Substitutions in a minibinder against an NADPH-dependent F420 reductase

The target, an NADPH-dependent F420 reductase from the Terrabacteria group (possibly a single domain of it): MVIDTSNYYPGMLSEPIEAVDNGQVESVYTAELLGRPVVKAWNAALAETQRTKGVPAGTPGRLAIPVAGDFEEARKVAMSLVDDTGFDAYDAGTLADSWRQQPNSPAYCTELTLDELPAALAAADRVKDAAIRDSVPERLATLPATATLEDVVEMNRAAHR

The 63-residue starting binder: MRVEIVDDFDLAGLPPEVAKEDIRRAEENGDVVIYLAAETGNPETFERVAEIYRELVERFRRR

This is the structural model for those sequences.
């Protein structure tokens, strides 16, 4: 099985992809490009969050990571791996709905618990969230060179206030 | 179950056929593939992200 961890940042971190710019879901495009099903997981947590904030199951305040894919068995395997990294796995449904966890949706790199994550996914807006993504270079320019993980998480949260 | 990491530096164009072949081989072996696309087209940035995921995978391979 294949887990897609990638994020699309045209003009900043990624070369432009016409299909995605015209509304195609990132991981649906990735699945077509690779010629096989994918599960989208880990994309919505900063790499440093993933490295430093994993905790055992049952720990209060454990962060959650959304897992989206069309095949239940593949999704369950990916969710088990998420749990093994120290995060609660949230079944985020189909790959077609995985745009709700893309840069810069309310769920994207905002460090949410399992209780908070569903509302953030529901609040996703394709047009607004893409505009926020495209503003990231400007927002990053407001951070000091000494910015921490928590500063980047707050930058992402503030974009939705 | 083994977890393999496969990467692609250029998602905006045609990906290197290497990524597809590596995925094919991993799946023939029953492996789980973690696919990394280049976020910047910058090899140094991509290698740093790949290192982070390799560290996470090593945590799972504990015996």

The site centred on the target's N-terminal strand. The binder's second strand lay alongside it, making backbone hydrogen bonds to target Met1, Ile3 and Thr5. The binder's first helix met target Leu33, Leu34 and Arg36, while its second helix covered target Trp42, Ala47, Gln50, Arg51, Asp84 and Thr85. Every structure and binding effect described here was computed, not measured. A script chose the substitutions, and each variant was compared with the working design, meaning the best one up to that point.

1. Introducing Y53W gave no real shift in predicted binding. Tyr53, on the binder's second helix, had rested against target Thr5, Trp42 and Gln50 and hydrogen-bonded to Gln50. Tryptophan kept Thr5 and Trp42 but let go of Gln50, while binder Ile34 moved from target Trp42 to Ile3. Another aromatic ring apparently served without the hydrogen bond. Tyr53 stayed.

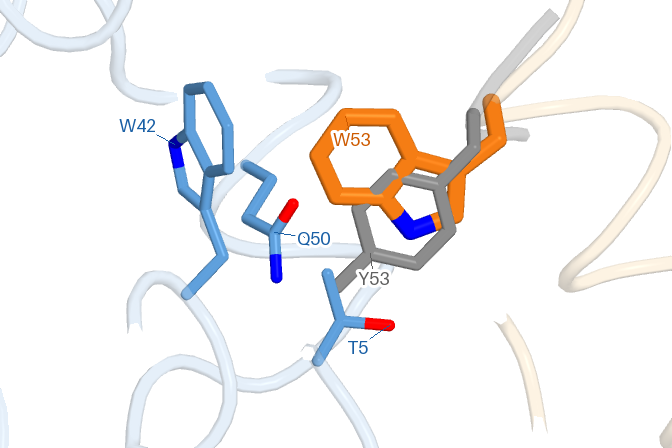
Y53W, with the old side chain in gray, the new one in orange, and target Thr5, Trp42 and Gln50 in blue. Each close-up shows one of several predicted models, with close polar atoms joined by dashes; the text follows the consensus of the predictions, so the two can differ.

2. A12F with V32Y meant a severe predicted impairment. Binder loop residue Ala12 had made no consistent contact, whereas Val32, on the pairing strand, had sat against target Met1 and Ile3. The variant could not be placed reliably on the target. Tyrosine may have crowded the paired strands, but its effect could not be separated from the phenylalanine's. Neither was kept.

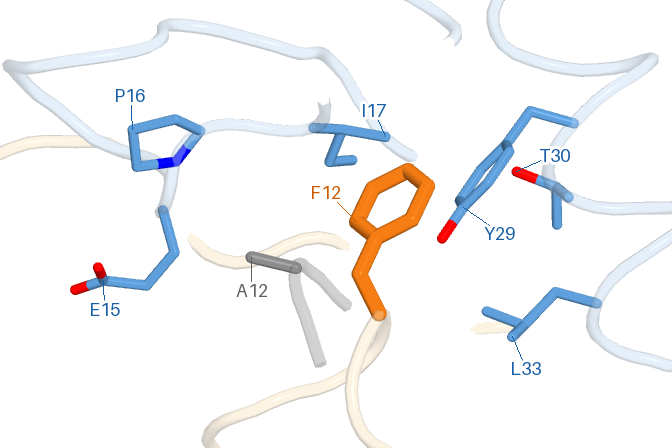
A12F, with the variant overlaid on the earlier pose, near target Ile17, Tyr29, Thr30 and Leu33.

3. When V33S and Y53E were applied, modelled binding weakened sharply. Binder Val33 had paired its backbone with target Met1 and Ile3 and leaned on Val2, and binder Tyr53 had covered target Trp42. No trustworthy complex emerged. Both substitutions put polar groups where hydrophobic surface had been, so either could have been responsible, and both were dropped.

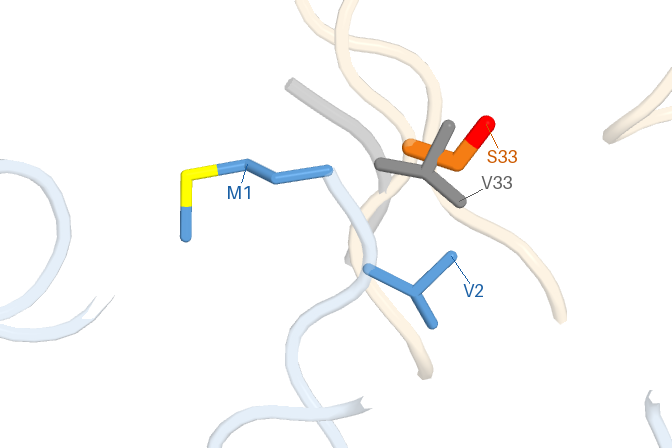
V33S beside target Met1 and Val2.

4. The sequence containing P16L was predicted to bind more tightly. Pro16, early in the binder's first helix, had had no lasting contact with the target, but leucine reached target Leu33. Bringing leucines together shields nonpolar surface from water, which plausibly explained the gain. This became the working design.

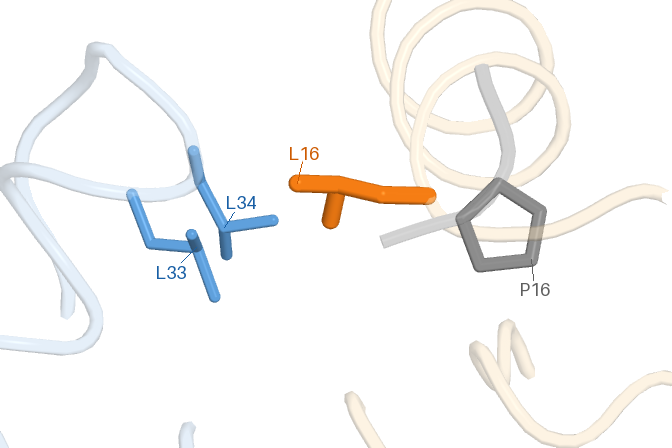
P16L with target Leu33 and Leu34.

5. Y35N was worth a look, because it greatly impaired predicted binding. Tyr35, on the binder's second strand, had made backbone hydrogen bonds to target Ile3 and Thr5 while lying against Thr30 and Leu34. With asparagine, the binder's placement became uncertain. Asparagine has the same backbone groups, so the likely causes were the missing ring and its poorer fit to a strand. Tyr35 was retained.

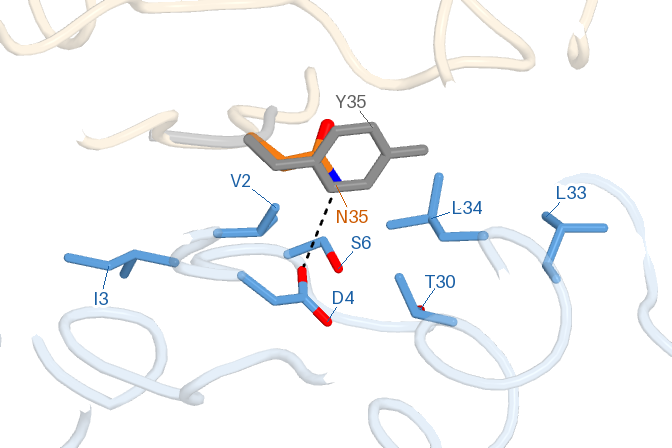
Y35N among target Val2, Ile3, Thr30, Leu33 and Leu34.

6. Introducing L16F and E27R brought a steep decline in computed binding. On the binder's first helix, Leu16 had touched target Leu33, and Glu27 had formed a salt bridge with target Arg36 and a hydrogen bond to the Met1 backbone. The variant had no dependable binding geometry. Arginine facing Arg36 could have been repelled, though the bulkier phenylalanine might also have fitted badly. The pair was discarded.

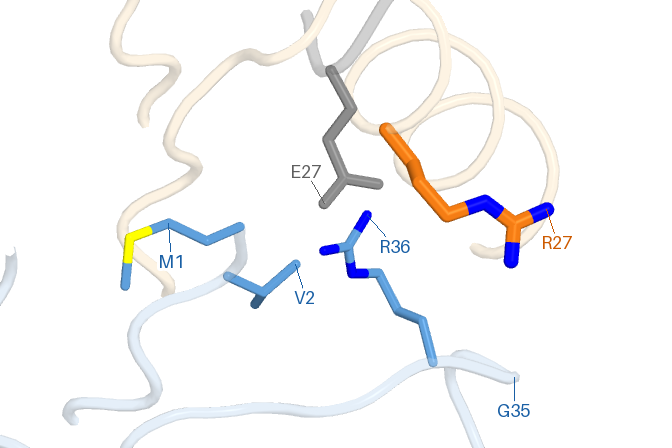
E27R near target Met1, Val2, Gly35 and Arg36.

7. For E27D with E55Q, the forecast was a major impairment. Aspartate kept the charge of binder Glu27 but shortened its reach toward target Arg36 and Met1. Glutamine neutralised binder Glu55, on the second helix, which had only grazed target Arg51. Weaker attraction to either arginine was conceivable, but there was no reliable complex in which to check. The working design stood.

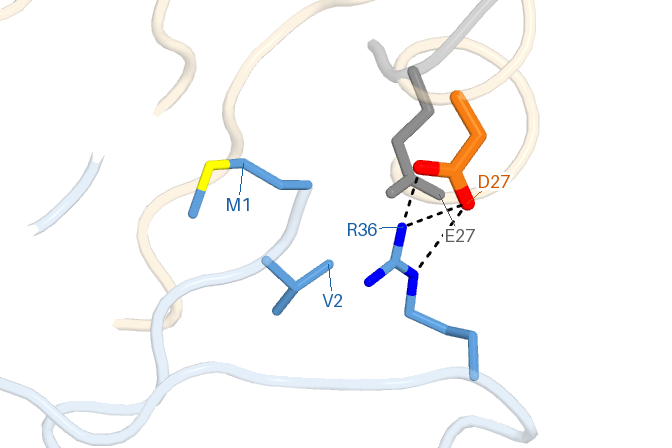
E27D alongside target Met1, Val2 and Arg36.

8. When R63M was applied, the predicted hold on the target weakened. Arg63, the binder's last residue, had lain against target Asp84 and formed a salt bridge with it. Methionine still touched Asp84 but had no charge to offer, suggesting that the ion pair had been the useful part. Arg63 stayed.

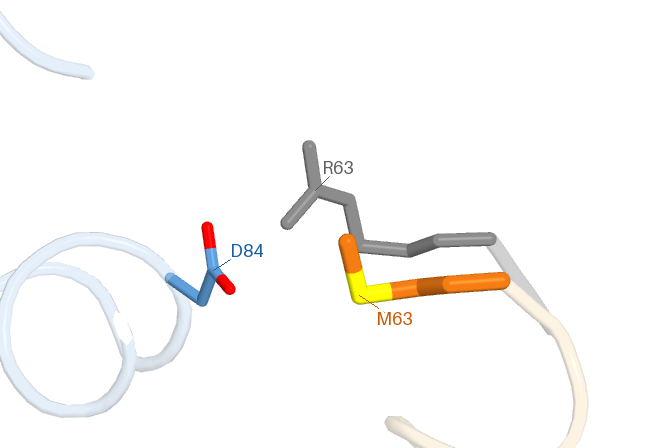
R63M next to target Asp84.

9. The sequence containing E39H was expected to bind about as tightly as before. Glu39, in the loop after the binder's second strand, had contacted target Asn7 and hydrogen-bonded to its backbone. Histidine kept the contact without the bond, which therefore seemed to be worth little, perhaps because water competed for it. The substitution was not adopted.

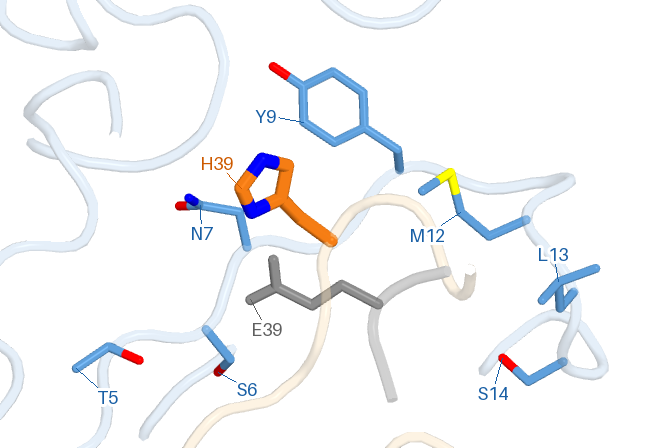
E39H with target residues including Asn7, Tyr9, Met12 and Leu13.

10. L36H deserved a look, because it left predicted binding about level. Leu36, on the binder's second strand, had rested on target Thr5. Histidine instead hydrogen-bonded to the Thr5 side chain and backbone, and binder Thr40 gained a bond to the backbone of target Leu13. Polar groups must shed water to make such bonds, which may have cancelled the benefit. Leu36 remained.

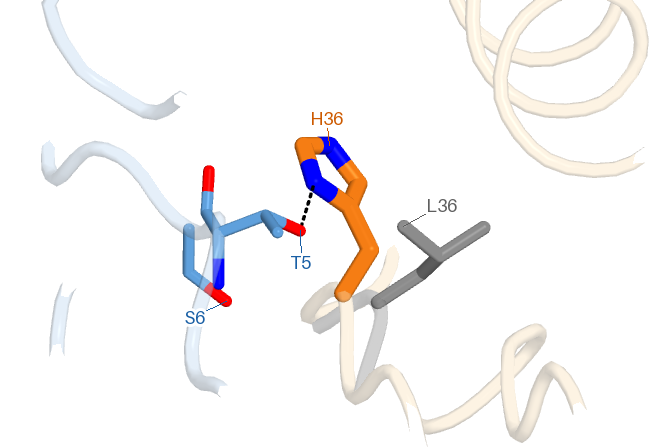
L36H beside target Thr5 and Ser6.

11. Introducing L11R produced a large improvement in predicted binding. Leu11, in the loop before the binder's first helix, had found no regular partner on the target. Arginine lay against target Ile17 and Leu33 and hydrogen-bonded to the backbone of Asn7. Its long aliphatic stem and polar tip appeared to suit a patch offering both hydrophobic side chains and an available backbone acceptor. Arg11 joined Leu16 in the working design.

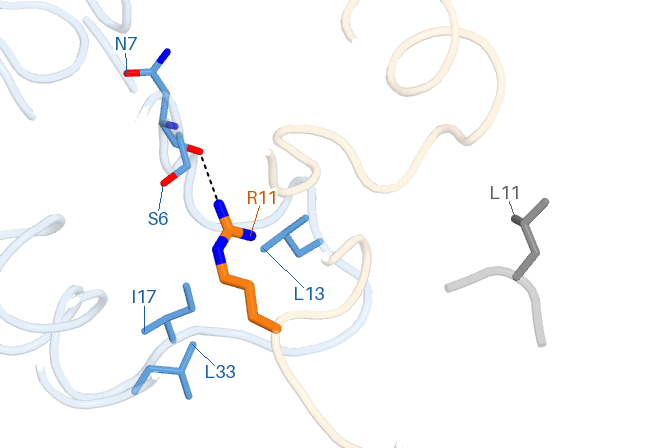
L11R, with the old binder overlaid on the new pose, near target Asn7, Ile17 and Leu33.

12. R11F with P15L came out as a heavy predicted impairment. Phenylalanine could not reproduce the hydrogen bond from binder Arg11 to target Asn7, even if it might have suited Ile17 and Leu33. Binder Pro15 had had no stable target contact, though it may have helped start the first helix. The model settled on no convincing arrangement, leaving the blame unassigned, and neither substitution was kept.

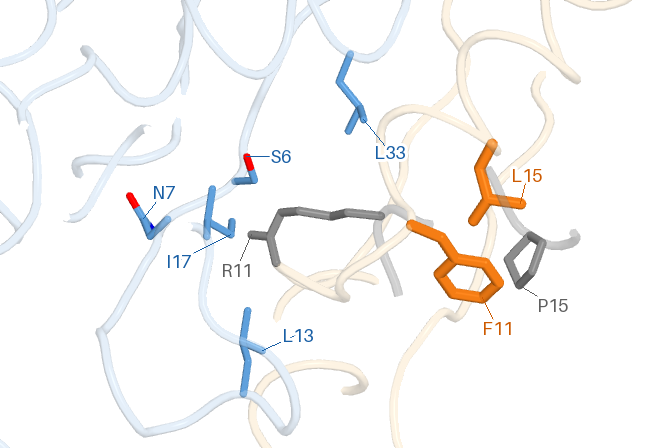
R11F and P15L, with the variant superimposed on the earlier pose, near target Asn7, Leu13, Ile17 and Leu33.

13. When I34A was applied, computed binding weakened greatly. Ile34, on the binder's pairing strand, had pressed against target Trp42, whereas alanine only brushed Ile3, Thr5 and Trp42. Binder Leu36 also lost target Thr5, and binder Arg11 lost its bond to Asn7. Trimming the side chain probably left a gap, which a new backbone bond from binder Ala37 to target Ser6 did not offset. Ile34 stayed.

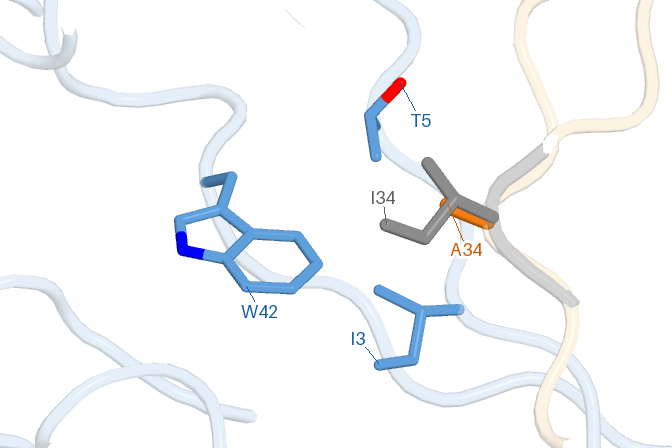
I34A facing target Ile3, Thr5 and Trp42.

14. The sequence containing T40M was predicted to bind far more loosely. Binder loop residue Thr40 had touched target Met12; methionine instead reached Ser6, Tyr8, Ile17, Glu26 and Tyr29, and nearby binder residues gained hydrogen bonds. However, binder Arg11 lost target Asn7 and Ile17, and binder Tyr35 lost its backbone pairing with Thr5. Methionine seemed to have displaced more valuable interactions than it added, and it was rejected.

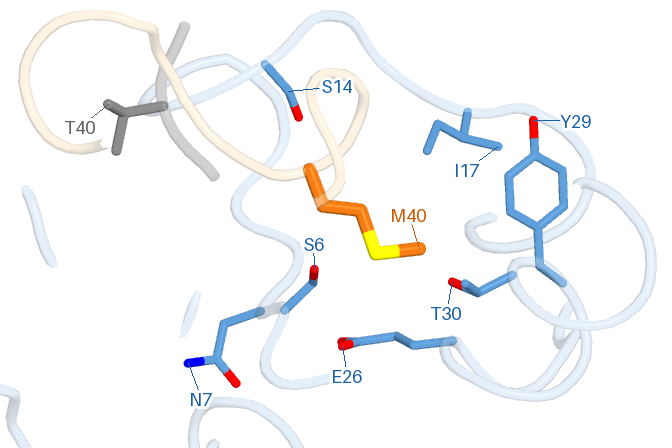
T40M, with the old binder superimposed on the new pose, among target Ser6, Ile17, Glu26 and Tyr29.

15. R11F with L36V merited a look, because it badly impaired modelled binding. In the binder, Phe11 held none of arginine's contacts with target Asn7, Ile17 and Leu33, and Val36 scarcely reached Thr5. Binder Asp31 and Ala37 gained contacts, while Val3, Glu39 and Phe60 lost some. Given variant 11, losing arginine was the likelier cause, although neither substitution was tested alone. Both were dropped.

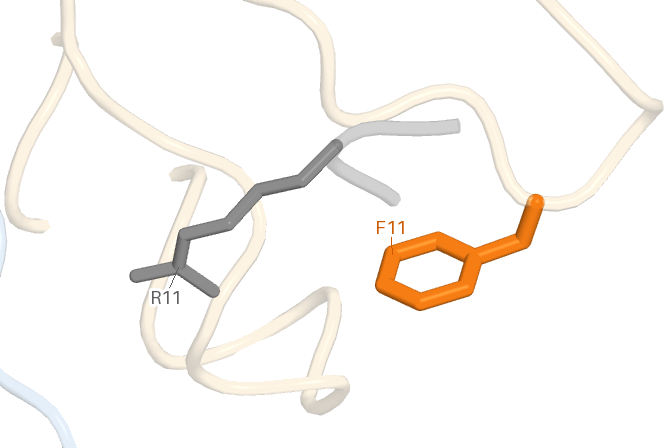
R11F, with the old binder overlaid on the new pose and no target residue near enough to draw.

16. Introducing I52V and R61F improved predicted binding. On the binder's second helix, Val52 touched target Ala47 and Arg51 just as isoleucine had. In the binder's tail, Arg61 had lacked a steady partner, but phenylalanine settled against target Trp42, Leu81, Asp84 and Thr85. Binder Asp31 regained backbone pairing with target Met1, while binder Leu56 and Phe60 gave up Thr85 and Leu81, respectively. Aromatic packing was a plausible explanation, but no variant isolated it. Both substitutions entered the working design.

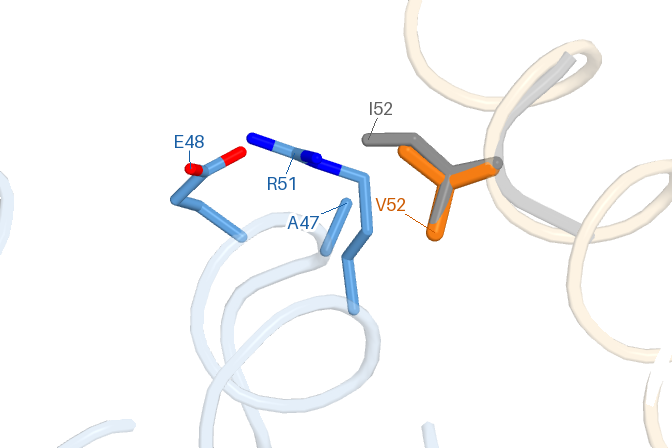
I52V with target Ala47, Glu48 and Arg51.

17. E39S on this target was a predicted wash. Binder Glu39 had been touching and hydrogen-bonding to target Asn7; serine lost the bond but contacted both Asn7 and Tyr9. As with histidine earlier, this loop position appeared to need neither the charge nor the bond. Glu39 was left in place.

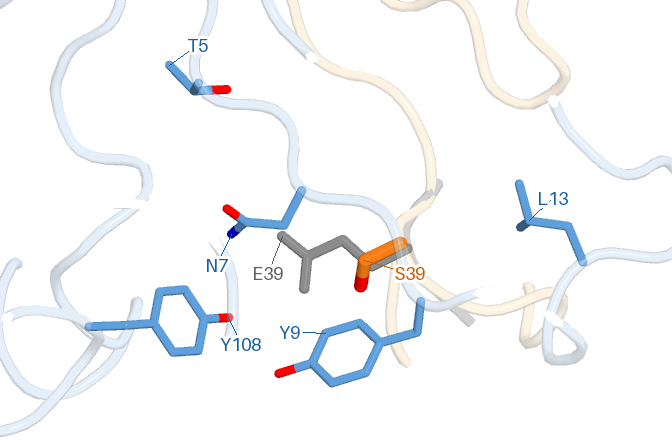
E39S near target Asn7, Tyr9, Leu13 and Tyr108.

18. When E27L and E39S were applied together, expected binding weakened. Binder Leu27 lay against target Met1 and Arg36 but could not form glutamate's salt bridge. Binder Ser39 now only skimmed target Leu13, having left Asn7, and binder Arg11 also lost its bond to Asn7. Since E39S alone had been neutral, suspicion fell on E27L, by itself or in combination. Neither was carried forward.

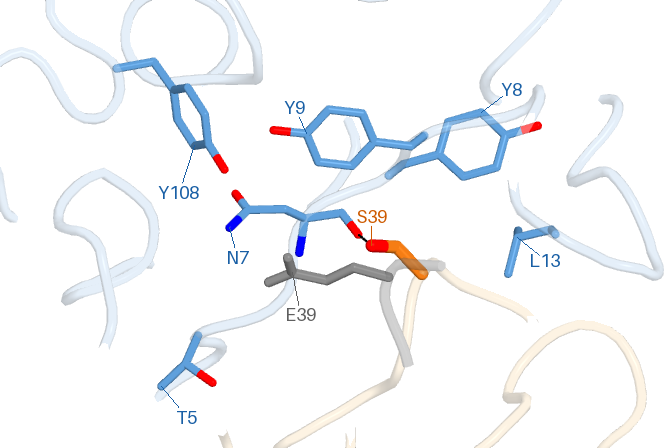
E39S in the double variant, with target Asn7, Tyr8, Tyr9 and Leu13.

19. L56I was worth a look, because it hardly moved predicted binding. On the binder's second helix, leucine and isoleucine both rested against target Gln50, so the branching seemed unimportant there. Binder Ile23 and Glu27 lost packing against target Arg36, and binder Phe60 against Asp84, at no evident cost. Leu56 was retained.

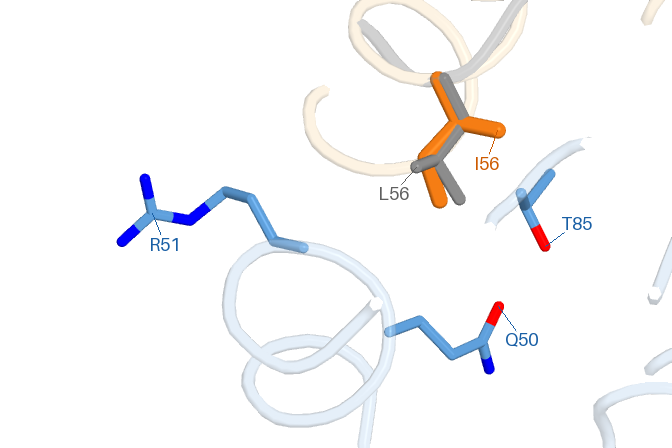
L56I beside target Gln50, Arg51 and Thr85.

The best design carried L11R, P16L, I52V and R61F, and was predicted to bind far better than the starting one: MRVEIVDDFDRAGLPLEVAKEDIRRAEENGDVVIYLAAETGNPETFERVAEVYRELVERFFRR

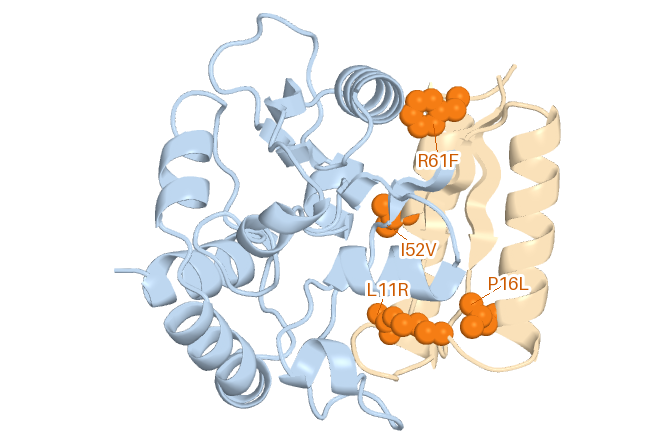
The final complex, with the target in pale blue, the binder in pale orange, and side chains changed from the start as orange spheres.

What the predictions favored was a binder strand paired with the target's N-terminal strand and backed by substantial hydrophobic side chains. The clearest cases were binder Ile34 against target Trp42 and binder Tyr35 against target Thr30 and Leu34. Binder Val32 and Val33 belonged to the same core, although they were only changed alongside other residues. At binder position 53, either tyrosine or tryptophan served.

Around that core, the predictions favored arginine at binder position 11, spanning target Ile17 and Leu33 to the Asn7 backbone, and leucine at 16 against target Leu33. They also preferred binder Val52 and Phe61 as a pair, with the ring near target Trp42 and Leu81. Glutamate at 27 appeared to suit target Arg36, and arginine at 63 outdid methionine, although its salt bridge to target Asp84 was not among the final contacts. Binder positions 36, 39 and 56 tolerated the single substitutions tried.

The things to avoid, by these predictions, were small or polar replacements in the hydrophobic core, giving up Arg11 or the complementary charges, and a long side chain at binder position 40 that competed for Arg11's patch. Extra contacts were not enough when they came at the expense of the strand pairing and its flanking anchors.